The starting design was a 63-residue minibinder that laid its third helix across a loop-rich surface of the target, a DUF218 domain-containing protein from Streptomycetaceae.

Target sequence: MRIGRPRLPRTVRGRRRLVRGVVGACVLALLPSTWLYVSTADRLRTAADVPRTEVAVVFGAGLWKGGPSPYLARRLDAAAGLYRAGRIKAVLVTGDNSREDYDEPSAMRAYLSRHGVPAGRIVSDYAGFDTWDSCVRARRIFGVRQAVLISQTFHIRRAVALCEAAGVSSYGLGVDDKHDATWYYGSTREVFAAGKAALDATFHPSPEFLGPRERGVQRALASAP

Starting design: MTFKEFLREVLREHGHTSEEAFYDYPFNAQKYIRYLIKQFLSGFGDKSEEYYKRLILEELDRH

Co-folded model of the target and the binder:
């Protein structure tokens, strides 16, 4: 009755379908990252060559016991440095305040005050729950039309692309960190975050929290030196 | 701006026209209350955080 073995084409076709699916998923995962890389190429700056821009936006990066995480502290150091060099007049700190024992914007404000940024030059956004929310809120709540964005090099392209999509003309200042396991983990996560960024930039979802226009940035810019 | 005016504007931006919609919000009430208090105090408020926390809790108990 049966003189052959199970059909080889069925086995080969099953493996080819699996391989095709895996390759397709990889390509789909890399398209948003490629878009971020290409669309932001002309927007990235170093501390030495960032244009004078009145407002810096500093994204949250986590708190450790005793204050900002090392990543967050490096972002804040860059902002304080730009302020002391006269390259910016105001800093908008944006981050997570979703738990009782976790208040990023307040910690960021305290850090900047200790590092030479007057309290009247610091504006806090307590509903920066992700990069898109921070960008839309910077535009709609705080009236920021142009800014230098400050974050780690692995995140900065996504930040620029999202803030541009939200209507904030942006330069990205990526702060460098040693390339340890934490840095490579963050870089790997950014591949997946790029997909979400493409959806946010396309569909413009509402931030989790909105509210009335706030004048804090305008007041910070109007302050006498 | 008063806290009630701030709350009204937050609700309006989310498509609500009255403060009563606050009690039907489909998100974590503690997260929302923390946002309202912190953001209002940073931009507008001149009283303690505990004052506004108590004010919100009293309004919630009335409903």
């Amino acid at each position: 009755m049966r003189i052959g073995r199970p059909r080889l084409p069925r086995t080969v076709r099953g493996r080819r379908r699996l391989v095709r699916g895996v390759v397709g998923a990889c390509v789909l995962a890399l398209l948003p990252s490629t878009w971020l890389y290409v669309s932001t190429a002309d927007r990235l700056r170093t501390a030495a060559d960032v244009p004078r821009t009145e407002v810096a936006v500093v994204f949250g990066a986590g708190l450790w016991k005793g204050g900002p995480s090392p990543y967050l502290a490096r972002r804040l150091d860059a902002a304080a440095g730009l302020y002391r060099a006269g390259r910016i007049k105001a800093v908008l700190v944006t981050g997570d305040n979703s738990r009782e024992d976790y208040d990023e914007p307040s910690a960021m404000r305290a850090y900047l005050s200790r590092h030479g940024v007057p309290a009247g030059r610091i504006v806090s956004d307590y509903a920066g729950f992700d990069t898109w929310d921070s960008c839309v809120r910077a535009r709609r709540i705080f009236g920021v039309r142009q800014a230098v964005l400050i974050s780690q090099t692995f995140h900065i392209r996504r930040a620029v692309a999202l803030c541009e999509a939200a209507g904030v003309s942006s330069y990205g200042l990526g702060v460098d960190d040693k390339h340890d396991a934490t840095w490579y983990y963050g870089s790997t996560r950014e591949v997946f975050a790029a997909g979400k960024a493409a959806l946010d930039a396309t569909f413009h979802p509402s931030p989790e929290f909105l509210g009335p226009r706030e004048r804090g940035v305008q007041r910070a810019l109007a302050s006498a030196p | 701006m008063t806290f009630k005016e701030f709350l009204r504007e937050v609700l309006r931006e989310h498509g609500h026209t009255s403060e009563e919609a606050f009690y039907d919000y489909p998100f974590n009430a503690q997260k929302y209350i923390r946002y309202l208090i912190k953001q209002f105090l940073s931009g507008f408020g001149d009283k303690s955080e505990e004052y506004y926390k108590r004010l919100i809790l009293e309004e919630l108990d009335r409903h």

Along that helix, K31, Y32 and Y35 gathered around target F209, R34 met the target's S98–E100 loop, K38 paired with target D103, and Q39 hydrogen-bonded to the target backbone at S124 and Y126. The binder's N-terminus and first helix leaned against target residues F209 to P212. All structures were computed, and each effect on binding reflects a prediction model's assessment of the interface rather than a measurement.

## Trial 1: E13N

In the binder's first helix, E13 formed a salt bridge with target R140 and rested against L210 and G211. Its mutation to asparagine was predicted to be neutral, and the start remained the running best. N13 only grazed target L210, and binder H14 and Y35 lost their hydrogen bonds to that residue's backbone. These bonds and the salt bridge apparently contributed little.

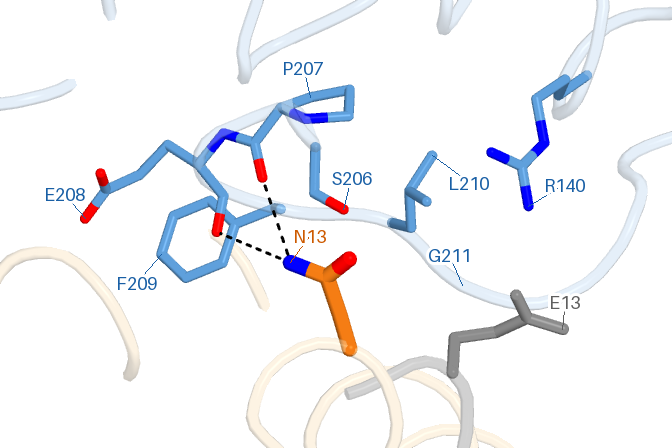
E13N near target R140, L210 and G211, with the old side chain gray, the new one orange and target residues blue. In every panel, a dashed line is a polar contact in that particular model; the text goes by what most predictions agree on, which may be fewer bonds.

## Trial 2: R34E

Binder R34 lay against target R99 and E100 and hydrogen-bonded to the backbone of S98. Reversing its charge was predicted to weaken binding greatly. The variant could not be placed reliably, but repulsion from target E100 may have contributed.

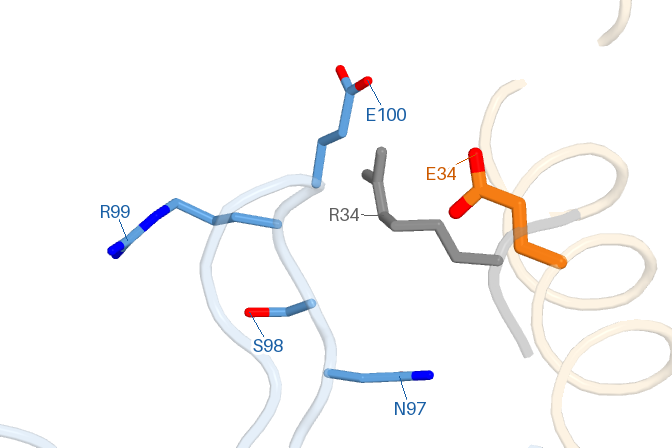
R34E beside target N97, S98, R99 and E100.

## Trial 3: R34V

Valine put a short, branched hydrocarbon where the arginine had reached the target's S98–E100 loop. This variant scored far below the running best and had no dependable pose. Since valine is uncharged, the loss of arginine's reach or positive charge seemed a more general explanation than repulsion.

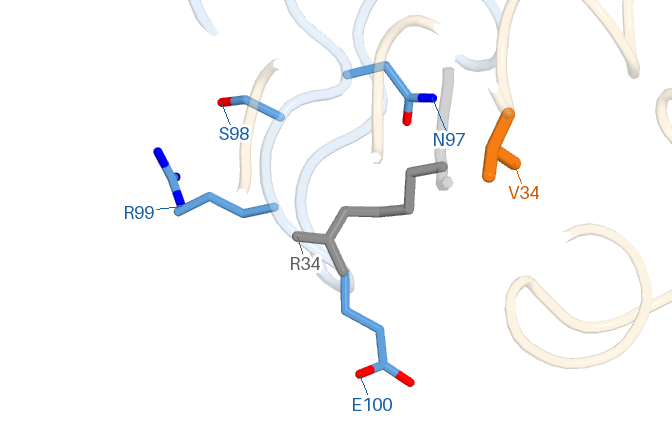
R34V laid onto the earlier design's pose, beside target N97 to E100.

## Trial 4: R34S and Y35W

Serine replaced the same arginine, while tryptophan replaced binder Y35, which sat among target Y126, A127, R137 and F209 and hydrogen-bonded to R137 and the L210 backbone. The pair was predicted to be highly damaging, and its placement was uncertain. Tryptophan is bulkier and lacks the hydroxyl, but losing R34 could have been enough by itself.

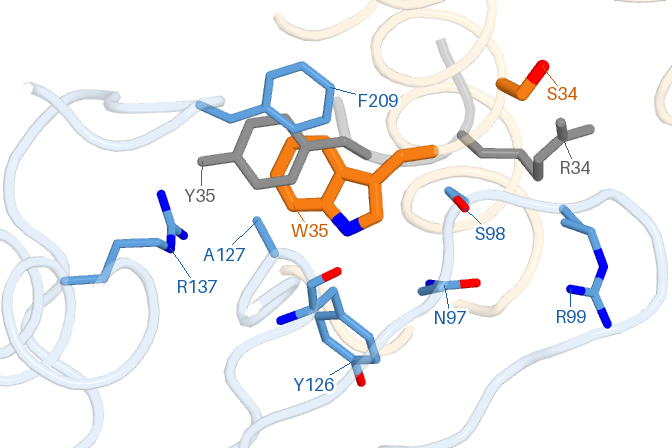
R34S and Y35W with target S98, R99, Y126, R137 and F209.

## Trial 5: G45T

G45, in the loop after the binder's third helix, had no consistent contact with the target. Threonine here was predicted to strengthen binding, and the variant became the running best. The T45 backbone hydrogen-bonded to target E214, and the pose shifted. Binder Y23 gained a hydrogen bond to target E100 and binder F44 reached target G216 and R219, while binder M1, F6 and E9 left target P212. Threonine restricts the backbone more than glycine does, so it may have favored a loop shape suited to this seating.

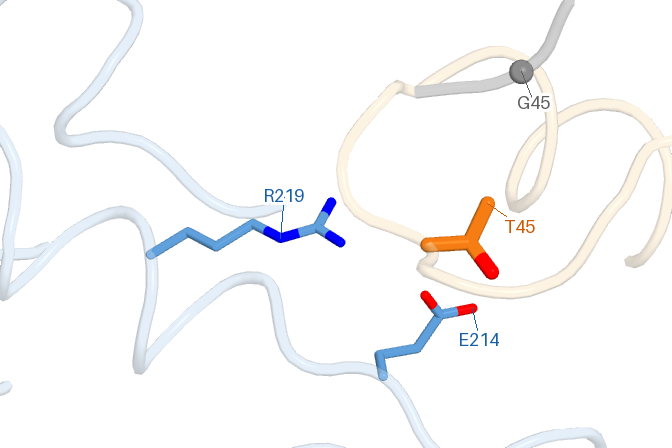
G45T near target E214 and R219, with the old binder laid onto the new pose.

## Trial 6: R34L

In the shifted pose, binder R34 still lay along target R99 and E100, though without its hydrogen bond to S98. Mutation to leucine was predicted to be severely deleterious, and no trustworthy pose emerged. A larger hydrocarbon than valine thus seemed no substitute for a long, positively charged side chain.

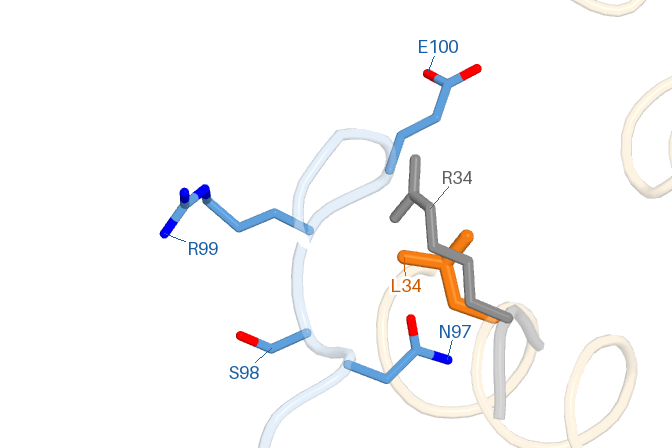
R34L next to target N97, S98, R99 and E100.

## Trial 7: Y23N and L36I

Y23, in the binder's second helix, hydrogen-bonded to target E100, whereas L36, in the third, just brushed target P212. With asparagine and isoleucine in their places, the design scored far below the running best. Its contacts could not be assigned with confidence. Asparagine may have been too short to reach E100, or the β-branched isoleucine may have unsettled the main binding helix.

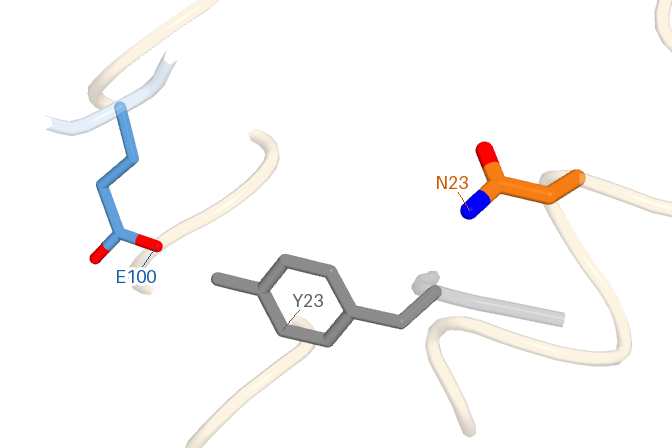
Y23N and target E100, with the variant laid onto the earlier design's pose.

## Trial 8: N28R and K47N

Both binder residues made only glancing contacts, N28 in the third helix with target E208 and F209, and K47 in the loop with target P212. Together the mutations were predicted to be advantageous, and both joined G45T in the running best. R28 lay against target F209 and hydrogen-bonded to the E208 backbone, while N47 bonded to the backbone of target R213. Binder T45 exchanged its backbone bond to target E214 for a side-chain one, and binder F44 reached target G120. Either new bond to the target's backbone could have helped, but the trial did not separate them.

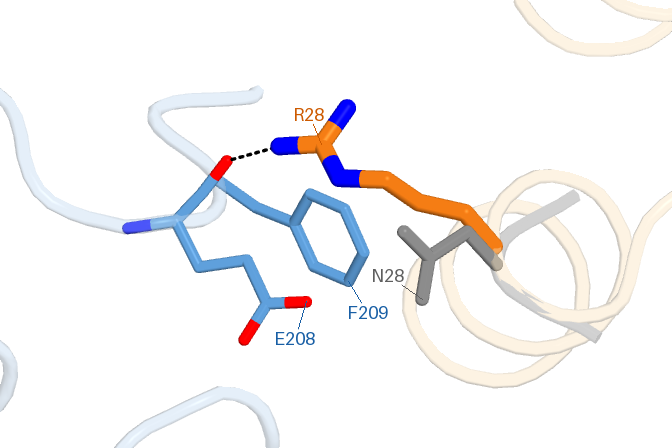
N28R alongside target E208 and F209.

## Trial 9: Y51F

Y51, in the binder's fourth helix, rested on target P212. Removing its hydroxyl was predicted to be tolerated, with no clear gain, and the mutation was not carried forward. F51 kept the proline contact, suggesting that the ring was sufficient. The backbone of binder F44 lost its hydrogen bond to target R219 at no evident cost.

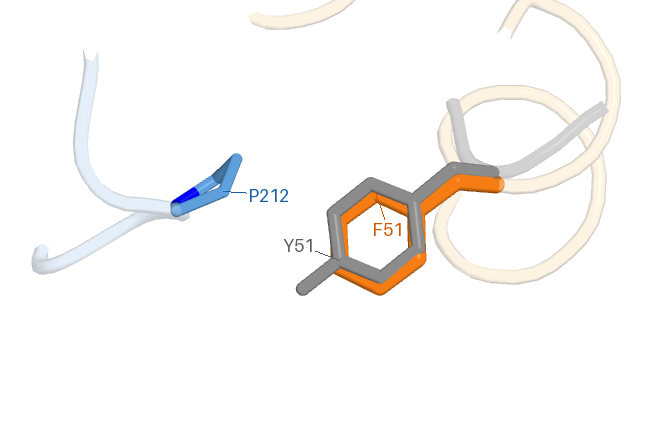
Y51F beside target P212.

## Trial 10: Y32Q

Binder Y32 set its ring against target F209. Glutamine in its place was predicted to weaken binding sharply. Q32 still touched F209, although binder Y35 lost contact with target G211. Such modest changes did not readily explain so large an effect, but a flexible polar amide is plausibly a poorer partner for phenylalanine than an aromatic ring.

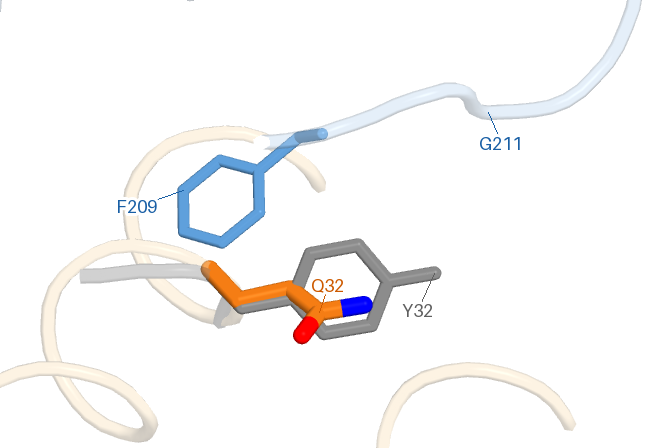
Y32Q with target F209 and G211.

## Trial 11: R28K and Y35E

Binder R28 engaged target F209 and the E208 backbone, while binder Y35 hydrogen-bonded to target R137 and nestled among Y126, A127, F209 and G211. The variant with lysine and glutamate scored far below the running best. No reliable pose was found. Putting a charge in place of so well surrounded a ring seemed the likelier cause, though neither mutation was tried alone.

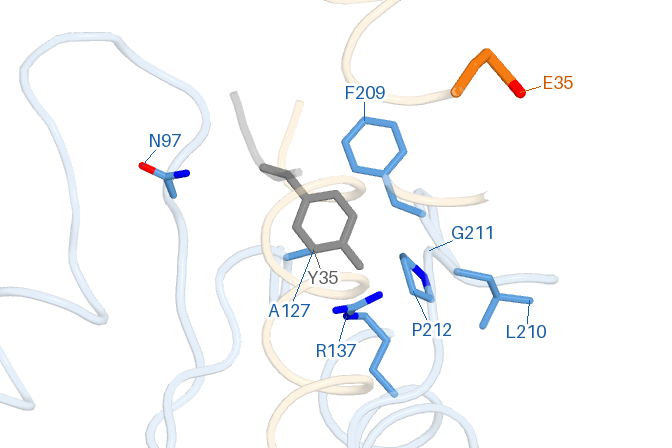
Y35E laid onto the earlier design's pose, among target A127, R137, F209 and G211.

## Trial 12: K31Q and Y32F

Binder K31 ran past target S98, F129 and F209 and formed a salt bridge with E208, and its neighbor Y32 shared the F209 contact. Mutating them to glutamine and phenylalanine was predicted to be strongly deleterious. F32 stayed on F209, but Q31 retained only S98 and F209. Elsewhere, binder K4 paired with target E100, and binder F44 lost its backbone bond to target R219. Losing the lysine's salt bridge and packing was a plausible cause, although a role for the Y32 hydroxyl could not be excluded.

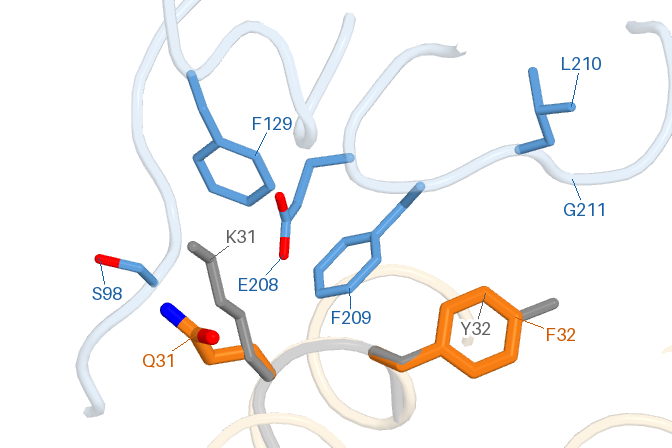
K31Q and Y32F near target S98, F129, E208 and F209.

## Trial 13: R34Q and Y52K

Glutamine replaced binder R34 against target R99 and E100. Lysine replaced Y52 of the fourth helix, which touched target P212 and hydrogen-bonded to E214. The combination was predicted to be very damaging and left the binder's position unresolved. This fitted the earlier R34 mutations, so the cost of losing Y52 remained unknown.

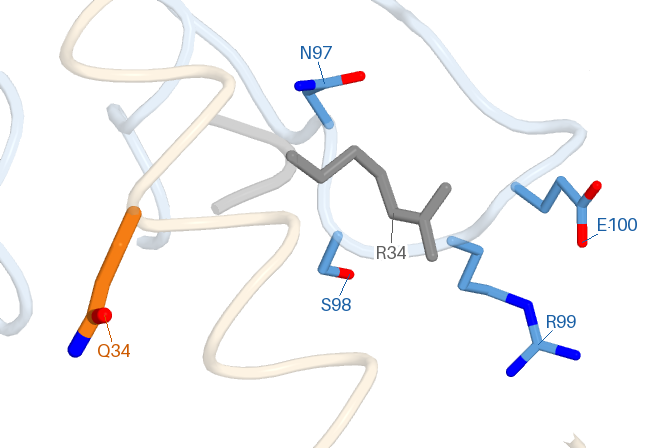
R34Q by target N97 to E100, with the variant laid onto the earlier design's pose.

## Trial 14: T45Y

Binder T45 hydrogen-bonded to target E214 through its side chain and to R219 through its backbone. With tyrosine there, the design scored below the running best. Y45 made neither bond and merely skimmed R219. Binder F44 lost its contact with target G120 and its backbone bond to G216, and new contacts, including one from binder D46 to the target R215 backbone, did not appear to compensate. Threonine's compact side chain probably held a hydroxyl at a better distance for E214.

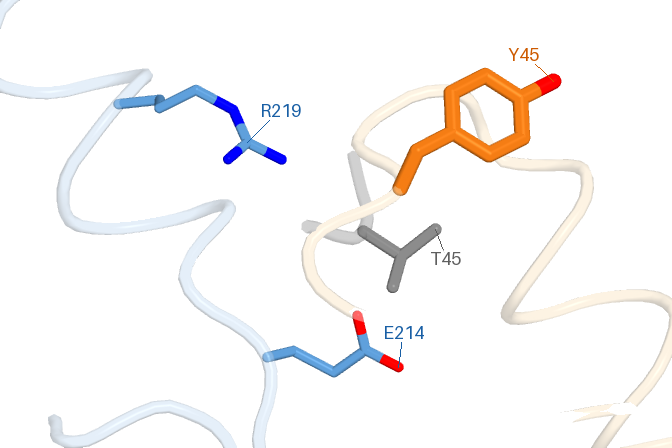
T45Y with target E214 and R219.

## Trial 15: Y32N and G43E

Binder Y32 leaned on target F209, and the backbone of G43, in the binder's loop, hydrogen-bonded to target R219. Introducing asparagine and glutamate was predicted to weaken binding drastically, and the pose was too uncertain to interpret. As with Y32Q, an amide may have stood in poorly for the ring, but the loop may also have needed glycine's flexibility at position 43.

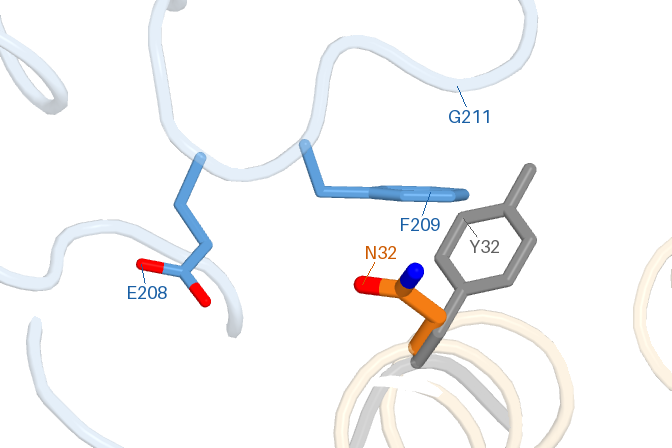
Y32N near target E208, F209 and G211.

## Trial 16: F44D

Binder F44 lay against target R109, G120, I122, V123 and G216, with backbone hydrogen bonds to G216 and R219. Exchanging it for aspartate was predicted to be beneficial, and this variant became the running best. D44 formed a salt bridge with target R109 and a hydrogen bond to the S124 backbone, keeping the V123 contact and the bond to R219. Binder S42 also settled against target Y126, and binder N47 bonded to target E214. A site offering an arginine and an available backbone group evidently suited a carboxylate better than a ring, despite the ring's broader contact.

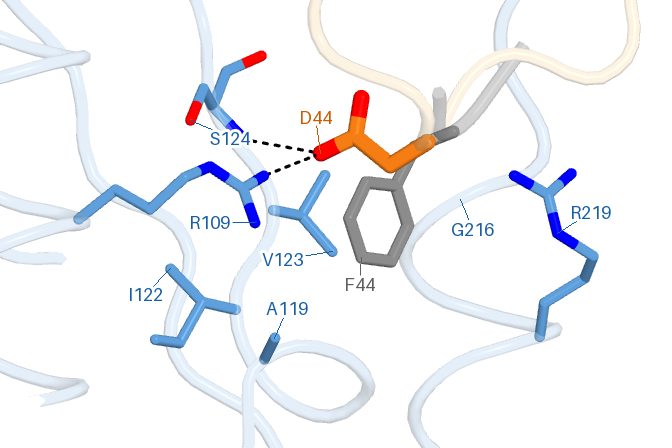
F44D among target R109, I122, V123, S124, G216 and R219.

## Trial 17: N47Y

Binder N47 hydrogen-bonded to target E214 and the R213 backbone. Mutation to tyrosine was predicted to weaken binding, and asparagine was retained. Y47 kept the R213 bond and spread over target P212 to E214, but the E214 hydrogen bond disappeared and binder Y52 came off P212. The added packing probably did not repay those losses.

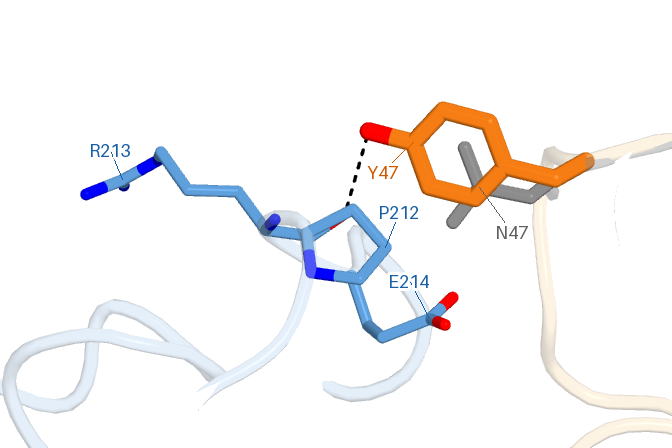
N47Y alongside target P212, R213 and E214.

## The design and its target

The best design overall carried N28R, F44D, G45T and K47N. It scored far above the start, and its interface was predicted with confidence.

Final design: MTFKEFLREVLREHGHTSEEAFYDYPFRAQKYIRYLIKQFLSGDTDNSEEYYKRLILEELDRH

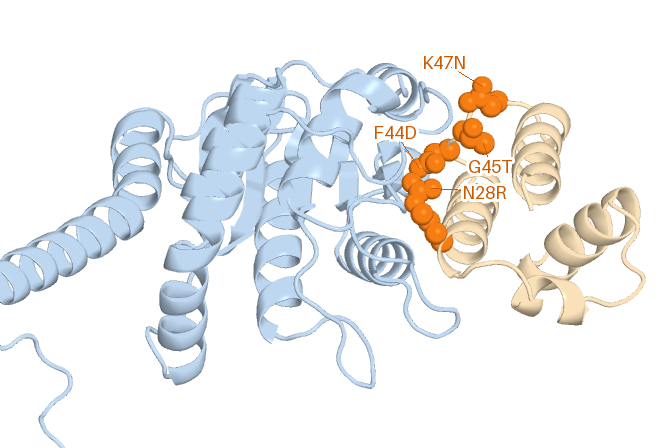
The whole final complex, with the target pale blue, the binder pale orange and the side chains that differ from the start as orange spheres.

The predictions favored a binder anchored by its third helix. Aromatic residues at 32 and 35 and long basic ones at 28 and 31 surrounded target F209, with Y35 also bonding to target R137 and K31 pairing with target E208. Position 34 called for arginine beside target E100, since every variant without it scored far lower. Binder K38 and Q39, which engaged target D103 and the backbone at S124 and Y126, were never varied, and the evidence for binder positions 23, 28, 31, 35, 43 and 52 came only from paired mutations.

In the following loop, the predictions favored compact polar side chains with specific partners: aspartate at 44 for target R109 and S124, threonine at 45 for target E214, and asparagine at 47 for target R213 and E214. In the fourth helix, either tyrosine or phenylalanine served at 51 against target P212, while the first helix's salt bridge at 13 appeared dispensable. By these predictions, the changes to avoid were replacing binder R34, trading the rings around target F209 for polar or acidic groups, and placing bulky aromatics at loop positions 44, 45 and 47.